Scientist: The target is a GIY-YIG domain-containing protein from a Marinilabiliales bacterium, possibly just one domain of it: MKTMYVYILQCNDSTYYTGVTNDIERRLAEHSSGVNKTCYTYKRRPVKLLFFESYSDAVIAIEYEKKIKRWSRRKKEALIKGEYESLPKLSKKHFKS

The starting binder is a nanobody: QVQLVESGGGLVQPGGSLRLSCVDSRSLIGYVDVNWYRQAPGKERELVAALSAYGSTKYADSVKGRFTISRDNAKNTVYLQMRDLKPEDTAVYYCNLPVRTGSGKSPWGQGTQVTVSS

Structure prediction before any mutation:
Amino acid sequence: MKTMYVYILQCNDSTYYTGVTNDIERRLAEHSSGVNKTCYTYKRRPVKLLFFESYSDAVIAIEYEKKIKRWSRRKKEALIKGEYESLPKLSKKHFKS
Amino acid sequence: QVQLVESGGGLVQPGGSLRLSCVDSRSLIGYVDVNWYRQAPGKERELVAALSAYGSTKYADSVKGRFTISRDNAKNTVYLQMRDLKPEDTAVYYCNLPVRTGSGKSPWGQGTQVTVSS
Repeated sequence: MKTMYVYILQCNDSTYYTGVTNDIERRLAEHSSGVNKTCYTYKRRPVKLLFFESYSDAVIAIEYEKKIKRWSRRKKEALIKGEYESLPKLSKKHFKS
Repeated sequence: QVQLVESGGGLVQPGGSLRLSCVDSRSLIGYVDVNWYRQAPGKERELVAALSAYGSTKYADSVKGRFTISRDNAKNTVYLQMRDLKPEDTAVYYCNLPVRTGSGKSPWGQGTQVTVSS
């Protein structure tokens, strides 16, 4: 079972980017250095990390990233601040493989 | 989990200098905002210095010109250089990375004590 990370960046234009990766340190370096010129964050650097969460199940991590990515700015900010009572419920799954 | 360890505090005479260090277990300091707070006895914790992930700095009015926040990404370390220390700088100093994890755990360590007395 490979650990996956769902994360939220704030871009320099104050917009949010949601992503998922198996290597958060490497992915942050890629965003910051601009390796991928077609990435949403490329034109909006510098970026900063505001949230990340680990998952032991890749399917669950990808599902959550897809849901969170479509959330409004207000909901993403609630997640970032830890105001979970105001957020749509996410499916709870065991993180064992 | 992000773990932060502060060090470098101590007893110093007025006018002296100290450099506080904060080590980050996840190597995230290059990608996040970094803050130093302090809490004096009987007072609320207050922001002293901030270094944004974007490179800008802010300082409390009471420390402007005397304190400098910086980071060394190669060492995963944030610094607070304190010069011209005054008795009112006496406090426990805490570093903070305002990044939220799913555990909800605060990235506050035990802090490091700075005491300025003649």

With residues numbered sequentially along each chain, rather than by an antibody scheme, where does it sit?

Colleague: All the structures and outcomes here are computational estimates, with nothing measured. The nanobody lies along the target's strand from Val47 to Ser54. CDR1 also reaches a helix bearing the target's Glu25, Leu28, Ala29 and Ser32. CDR2 sits near the target's Pro46, and CDR3 extends toward its Ile80, Lys81 and Tyr84.

Scientist: The first step is L28F+V99M+S103E. The binder's Leu28 and Val99 rest against the target's Leu49 and Phe52, with Val99 also meeting Leu50. Ser103 has no steady partner. Is predicted binding better, or not?

Colleague: Not better; about the same, so we keep the starting design. Phe28 trades the target's Leu49 for its Ile24, Glu25 and Leu28, Met99 keeps valine's partners, and Glu103 stays free. The binder's Arg100 loses its backbone hydrogen bonds to the strand, so gains and losses may cancel.

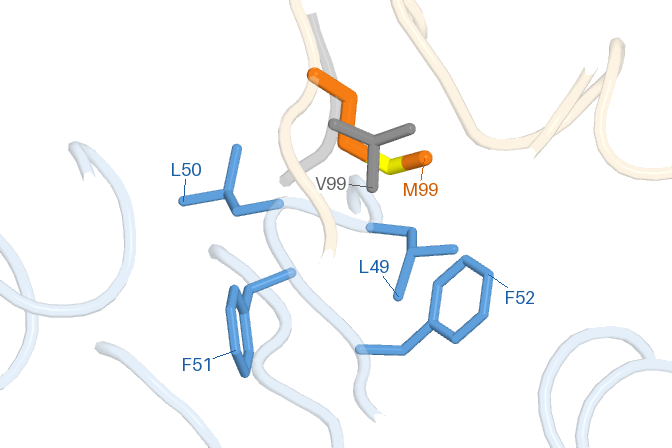
V99M beside the target's Leu49 to Phe52, with the old side chain gray, the new one orange and target residues blue. In every panel, a dashed line is a polar contact in that particular model; the description keeps to bonds found in a majority of the models.

Scientist: Next is R26I+Y31R+S103E. The binder's Arg26 forms a salt bridge with the target's Glu25. Tyr31 lies against the target's Leu28, Ala29 and Ser32, and its backbone bonds to Leu49. Say what these edits do to the interaction.

Colleague: They loosen it greatly in the prediction, leaving no reliable placement for the binder. Losing the salt bridge while putting a charge on a largely nonpolar patch could explain that.

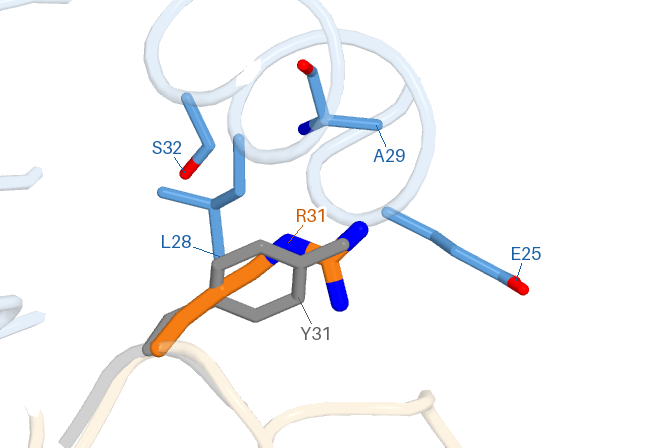
Y31R with the target's Glu25, Leu28, Ala29 and Ser32.

Scientist: In V32M+Y54R, the binder's Val32 touches the target's Leu49. Tyr54 covers the target's Pro46, Val47 and Lys48 and hydrogen-bonds to the Gln10 backbone. What's this likely to do to binding?

Colleague: Likely diminish it. Met32 still meets Leu49. Arg54 hydrogen-bonds to the target's Asn12 and keeps Pro46, but leaves Val47, Lys48 and Gln10. The new bond probably cannot replace the ring's broad contact.

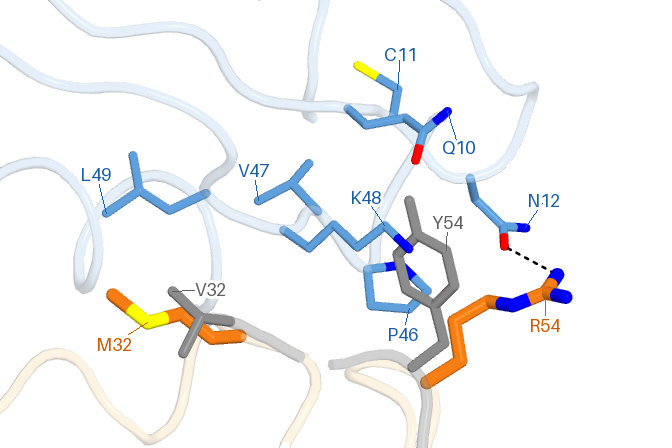
Y54R and V32M with the target's Gln10 to Asn12 and Pro46 to Leu49.

Scientist: Take Y31W+T101V. The binder's Tyr31 lies on the target's helix, and Thr101 touches the target's Phe52. Does this improve complementarity?

Colleague: No, predicted binding is essentially unchanged, and the starting design stays. Trp31 keeps the target's Leu28 and Ala29 and hydrogen-bonds to Ser32, while Val101 still meets Phe52. Each edit seems to preserve what matters, a ring in one place and a compact branched shape in the other.

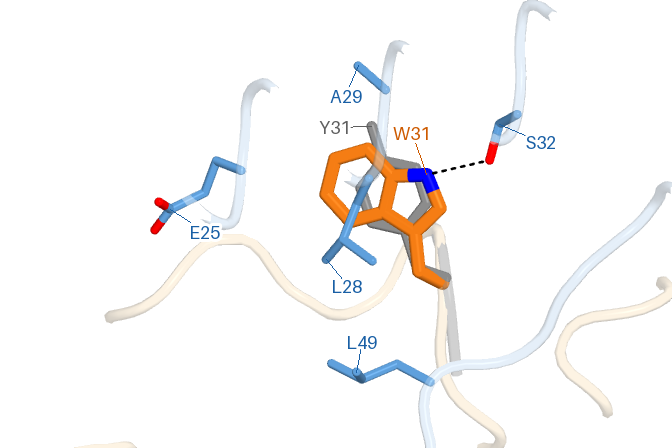
Y31W with the target's Leu28, Ala29, Ser32 and Leu49.

Scientist: R26N+Y31F+R100K changes the binder's Glu25 partner, its ring on the helix, and Arg100. That arginine pairs its backbone with the target's Leu50 and Phe52, contacts Phe51 and Ile80 to Gly82, and hydrogen-bonds to Tyr84. Is binding better, or not?

Colleague: Not. It's predicted to be worse. Asn26 finds no steady partner, and Phe31 loses the target's Ser32. Lys100 keeps the backbone pairing but gives up Phe51, Gly82 and Tyr84. Any of these losses could contribute.

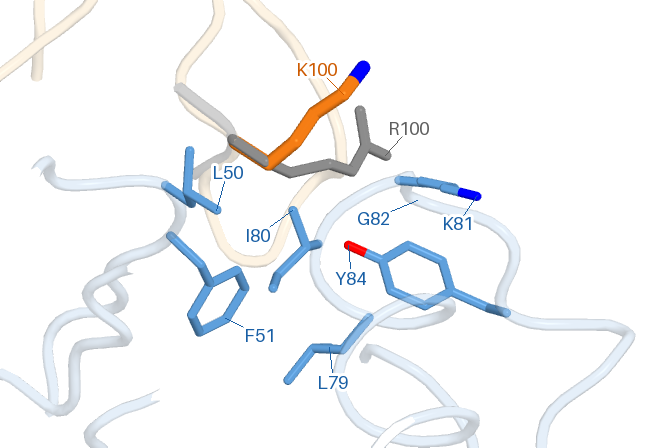
R100K with the target's Leu50, Phe51, Ile80, Lys81, Gly82 and Tyr84.

Scientist: With V32F+T101Y, rings replace the binder's Val32, on the target's Leu49, and Thr101, on its Phe52. What happens to the interaction?

Colleague: It loosens in the model, and the binder shifts. Phe32 keeps Leu49, but Tyr101 moves to the target's Leu50. The binder's Val99 loses Leu49 and Leu50, and Tyr31 loses Ala29. The extra bulk may not fit the original arrangement.

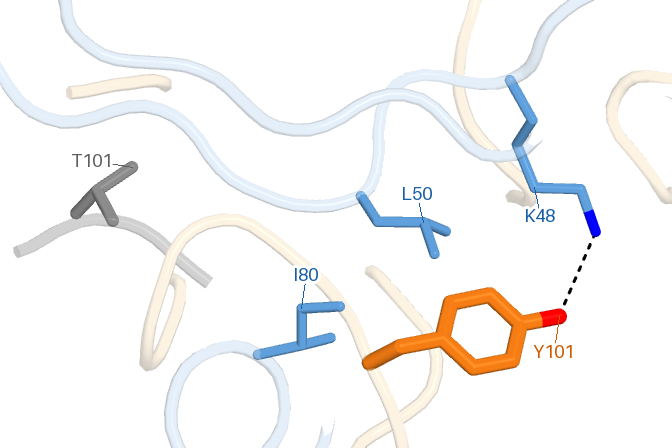
T101Y with the target's Lys48, Leu50 and Ile80, the old binder laid onto the new pose.

Scientist: R26Y+Y31R+V99K alters the binder's salt bridge to Glu25, its ring on the helix, and its valine against the target's Leu49, Leu50 and Phe52. What's the likely effect on binding?

Colleague: Likely a severe loss, with no dependable pose predicted. The salt-bridging arginine is gone, and charges land on nonpolar surfaces, where shedding water is probably costly.

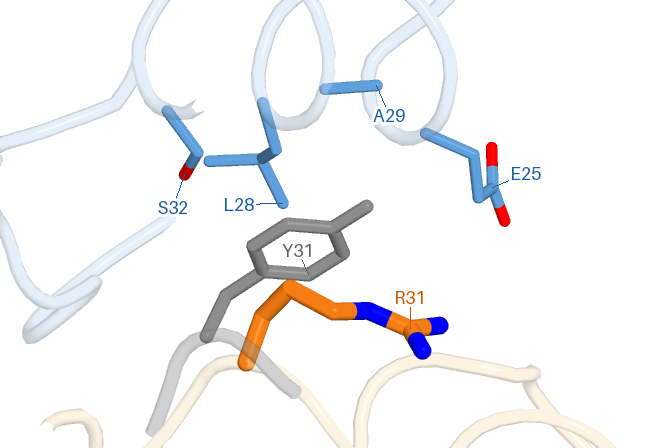
Y31R laid onto the earlier pose, with the target's Glu25, Leu28, Ala29 and Ser32.

Scientist: Consider D33M+S103A. The binder's Asp33 lies against the target's Lys48 and forms a salt bridge with it, while Ser103 is free. Does the fit improve?

Colleague: No, predicted binding worsens sharply, and the model cannot settle on a pose. Methionine cannot balance lysine's charge. Since Ser103 has no steady contact, losing Asp33 is the likelier cause, though it isn't isolated.

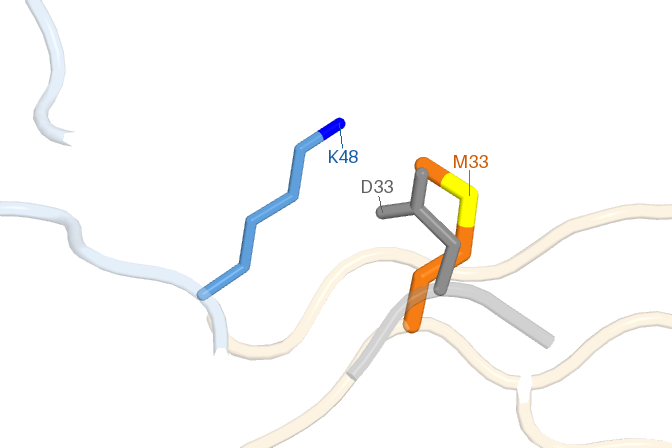
D33M beside the target's Lys48.

Scientist: Y31E+V99P replaces the binder's ring on the helix and its valine on the strand. Is binding better afterward, or not?

Colleague: Not. It's predicted to be far worse, with no trustworthy placement. Glutamate brings a negative charge near the target's Leu28 and Glu25, and proline may distort the backbone beside the CDR3 strand pairing.

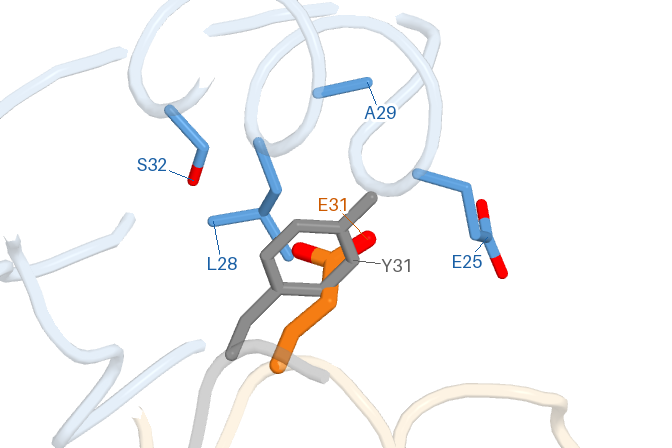
Y31E laid onto the earlier pose, with the target's Glu25, Leu28, Ala29 and Ser32.

Scientist: Y31F+Y54F removes the hydroxyls from the binder's Tyr31, on the helix, and Tyr54, which covers the target's Pro46 to Lys48 and bonds to Gln10. Say what that does to the interaction.

Colleague: It tightens the predicted interaction, and this becomes the best design so far. Phe31 keeps tyrosine's contacts. Phe54 loses the Gln10 bond but still covers Pro46 to Lys48. The contacts don't explain the gain, though plain rings may be easier to bury.

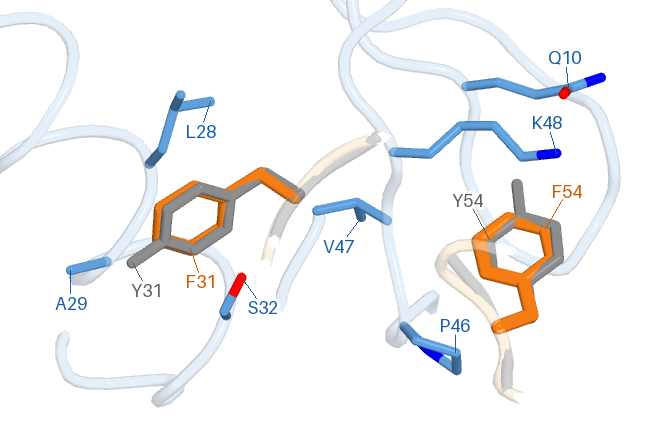
Y31F and Y54F with the target's Gln10, Leu28, Ala29, Ser32 and Pro46 to Lys48.

Scientist: From that design comes F31Y+R100I. The binder's Phe31 lies on the helix. Arg100 pairs with the strand, contacts the target's Ile80 to Gly82, and now bonds to the Lys81 backbone. What's this likely to do to binding?

Colleague: Likely nothing, so neither edit is kept. Tyr31 makes the same contacts. Ile100 retains the strand pairing, Ile80 and Lys81, and adds Phe51, while dropping Gly82 and the Lys81 bond. The binder's Arg26 and Thr101 gain hydrogen bonds to the target's Tyr5 and Tyr84, respectively. Position 100 apparently needs no charge.

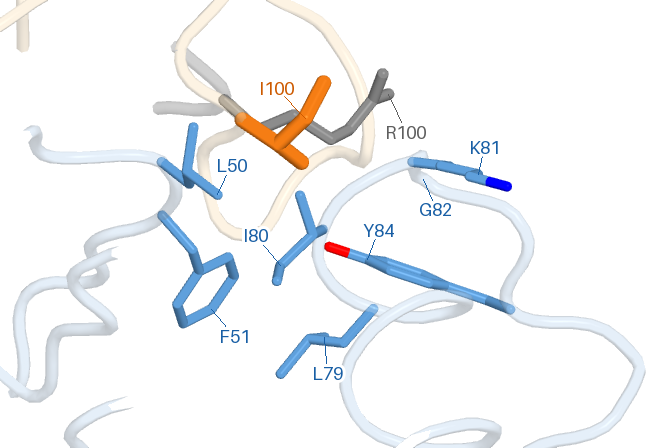
R100I with the target's Leu50, Phe51, Ile80, Lys81, Gly82 and Tyr84.

Scientist: F31W+F54D changes the binder's rings on the helix and on the target's Pro46 to Lys48. Does complementarity improve?

Colleague: No, computed binding worsens greatly. Trp31 sits as it did before, bonding to the target's Ser32, but Asp54 only grazes Pro46. Tryptophan was tolerated earlier, so suspicion falls on losing the ring at 54.

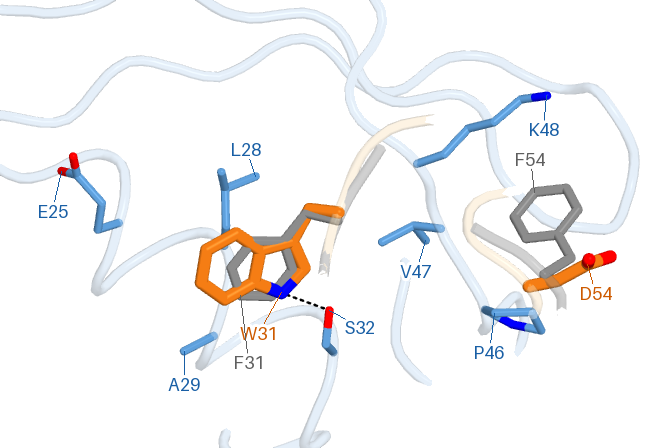
F31W and F54D with the target's Leu28, Ala29, Ser32 and Pro46 to Lys48.

Scientist: In R26M+F31L, the binder's Arg26 pairs with the target's Glu25, and Phe31 spans the target's Leu28, Ala29 and Ser32. Is binding better, or not?

Colleague: Not. The prediction is worse. Met26 meets the target's Phe52 but cannot form the salt bridge. Leu31 keeps its backbone bond, yet on the helix it reaches only Leu28. A nonpolar side chain may need a ring's breadth here.

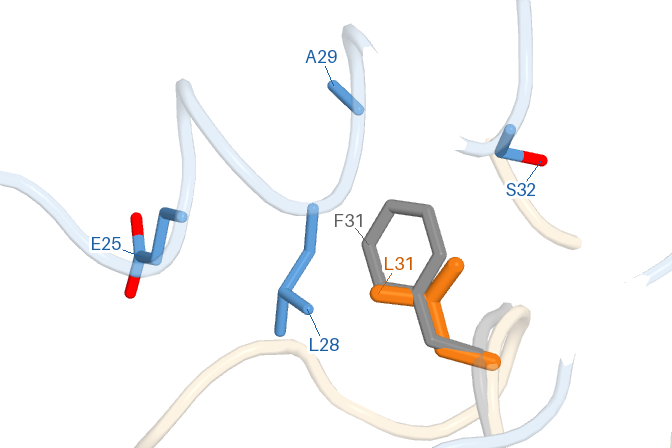
F31L with the target's Glu25, Leu28, Ala29 and Ser32.

Scientist: P98G+R100I+S103N is all in CDR3. Pro98 and Ser103 have no steady partners, while Arg100 pairs with the strand and reaches the target's Ile80 to Gly82. What does this do to the interaction?

Colleague: It tightens it in the model, and all three edits enter the best design so far. Gly98 brushes the target's Leu49, Ile100 lies against Phe51, Ile80 and Lys81 with its strand pairing intact, and Asn103 stays free. The binder's Thr101 gains a backbone bond to the target's Tyr84. Glycine may let the loop settle, but R100I brought no gain in its earlier combination, and no edit can be singled out.

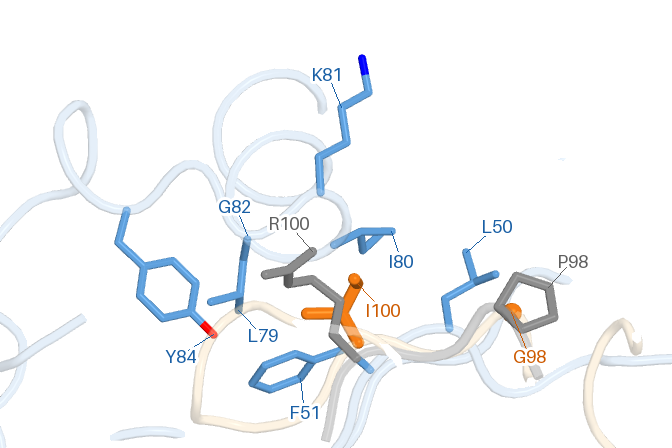
R100I and P98G with the target's Leu50, Phe51, Ile80, Lys81 and Tyr84.

Scientist: On that design, take V32A+G102A. The binder's Val32 touches the target's Leu49, and Gly102's backbone bonds to Phe52 and Tyr84. What's likely to happen to binding?

Colleague: It likely falls a long way. Ala32 scarcely reaches Leu49. Ala102 contacts and bonds to the target's Glu53 in place of Phe52 and Tyr84, and the binder's Thr101 also loses Tyr84. The added methyl may disturb the loop while the smaller residue at 32 leaves a gap.

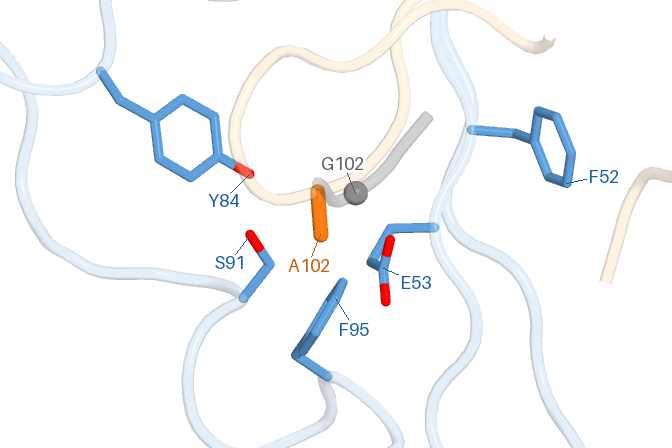
G102A with the target's Phe52, Glu53 and Tyr84.

Scientist: In F54P+G104A, the binder's Phe54 covers the target's Pro46 to Lys48, and Gly104 lightly touches its Gly82 and Tyr84. Does the fit improve?

Colleague: No, predicted binding is much worse. Pro54 keeps only Pro46, and Ala104 has no steady contact. The binder's Gly102 gains a bond to Glu53, but Ile100 loses Ile80 and Lys81, and Thr101 loses Tyr84. Both loops appear to be seated less well.

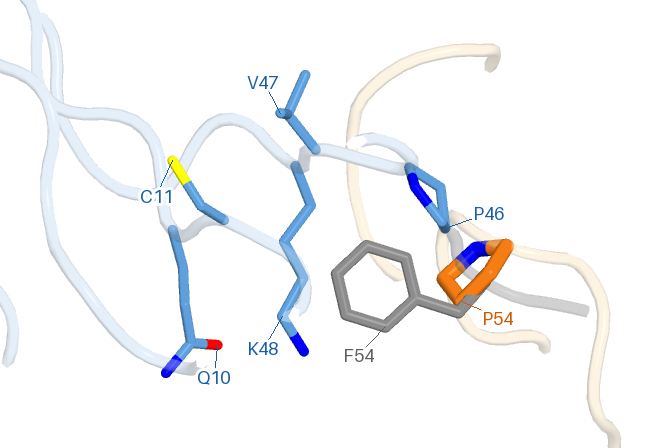
F54P with the target's Gln10, Cys11 and Pro46 to Lys48.

Scientist: Which design comes out best overall?

Colleague: The one carrying Y31F+Y54F+P98G+R100I+S103N, which has a confidently modelled interface and is predicted to bind far better than the start: QVQLVESGGGLVQPGGSLRLSCVDSRSLIGFVDVNWYRQAPGKERELVAALSAFGSTKYADSVKGRFTISRDNAKNTVYLQMRDLKPEDTAVYYCNLGVITGNGKSPWGQGTQVTVSS

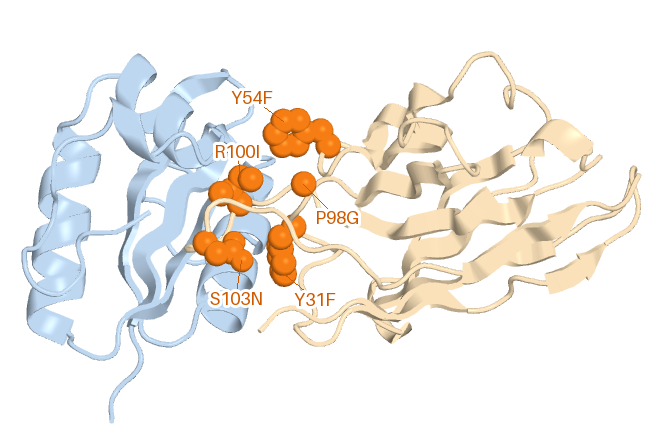
The final complex, with the target pale blue, the binder pale orange and the side chains that differ from the start as orange spheres.

Scientist: So what does this target want from a binder?

Colleague: The predictions favor backbone pairing along its strand, with binder position 31 bonded to Leu49, and positions 100 and 102 to the stretch from Leu50 to Phe52. They favor an aromatic ring at 31 against the helix and another at 54 over Pro46 to Lys48, with phenylalanine at both in the best design. The binder's Arg26 and Asp33 are worth keeping opposite the target's Glu25 and Lys48.

Elsewhere in the binder, the models favor valine at 32, nonpolar side chains at 28 and 99, isoleucine or arginine at 100, a compact residue at 101, and glycine at 98, 102 and 104. They argue against charges at 31, 54 or 99, proline at 54 or 99, and added bulk at 32 and 101. Every edit came in a combination, so these preferences remain inferences.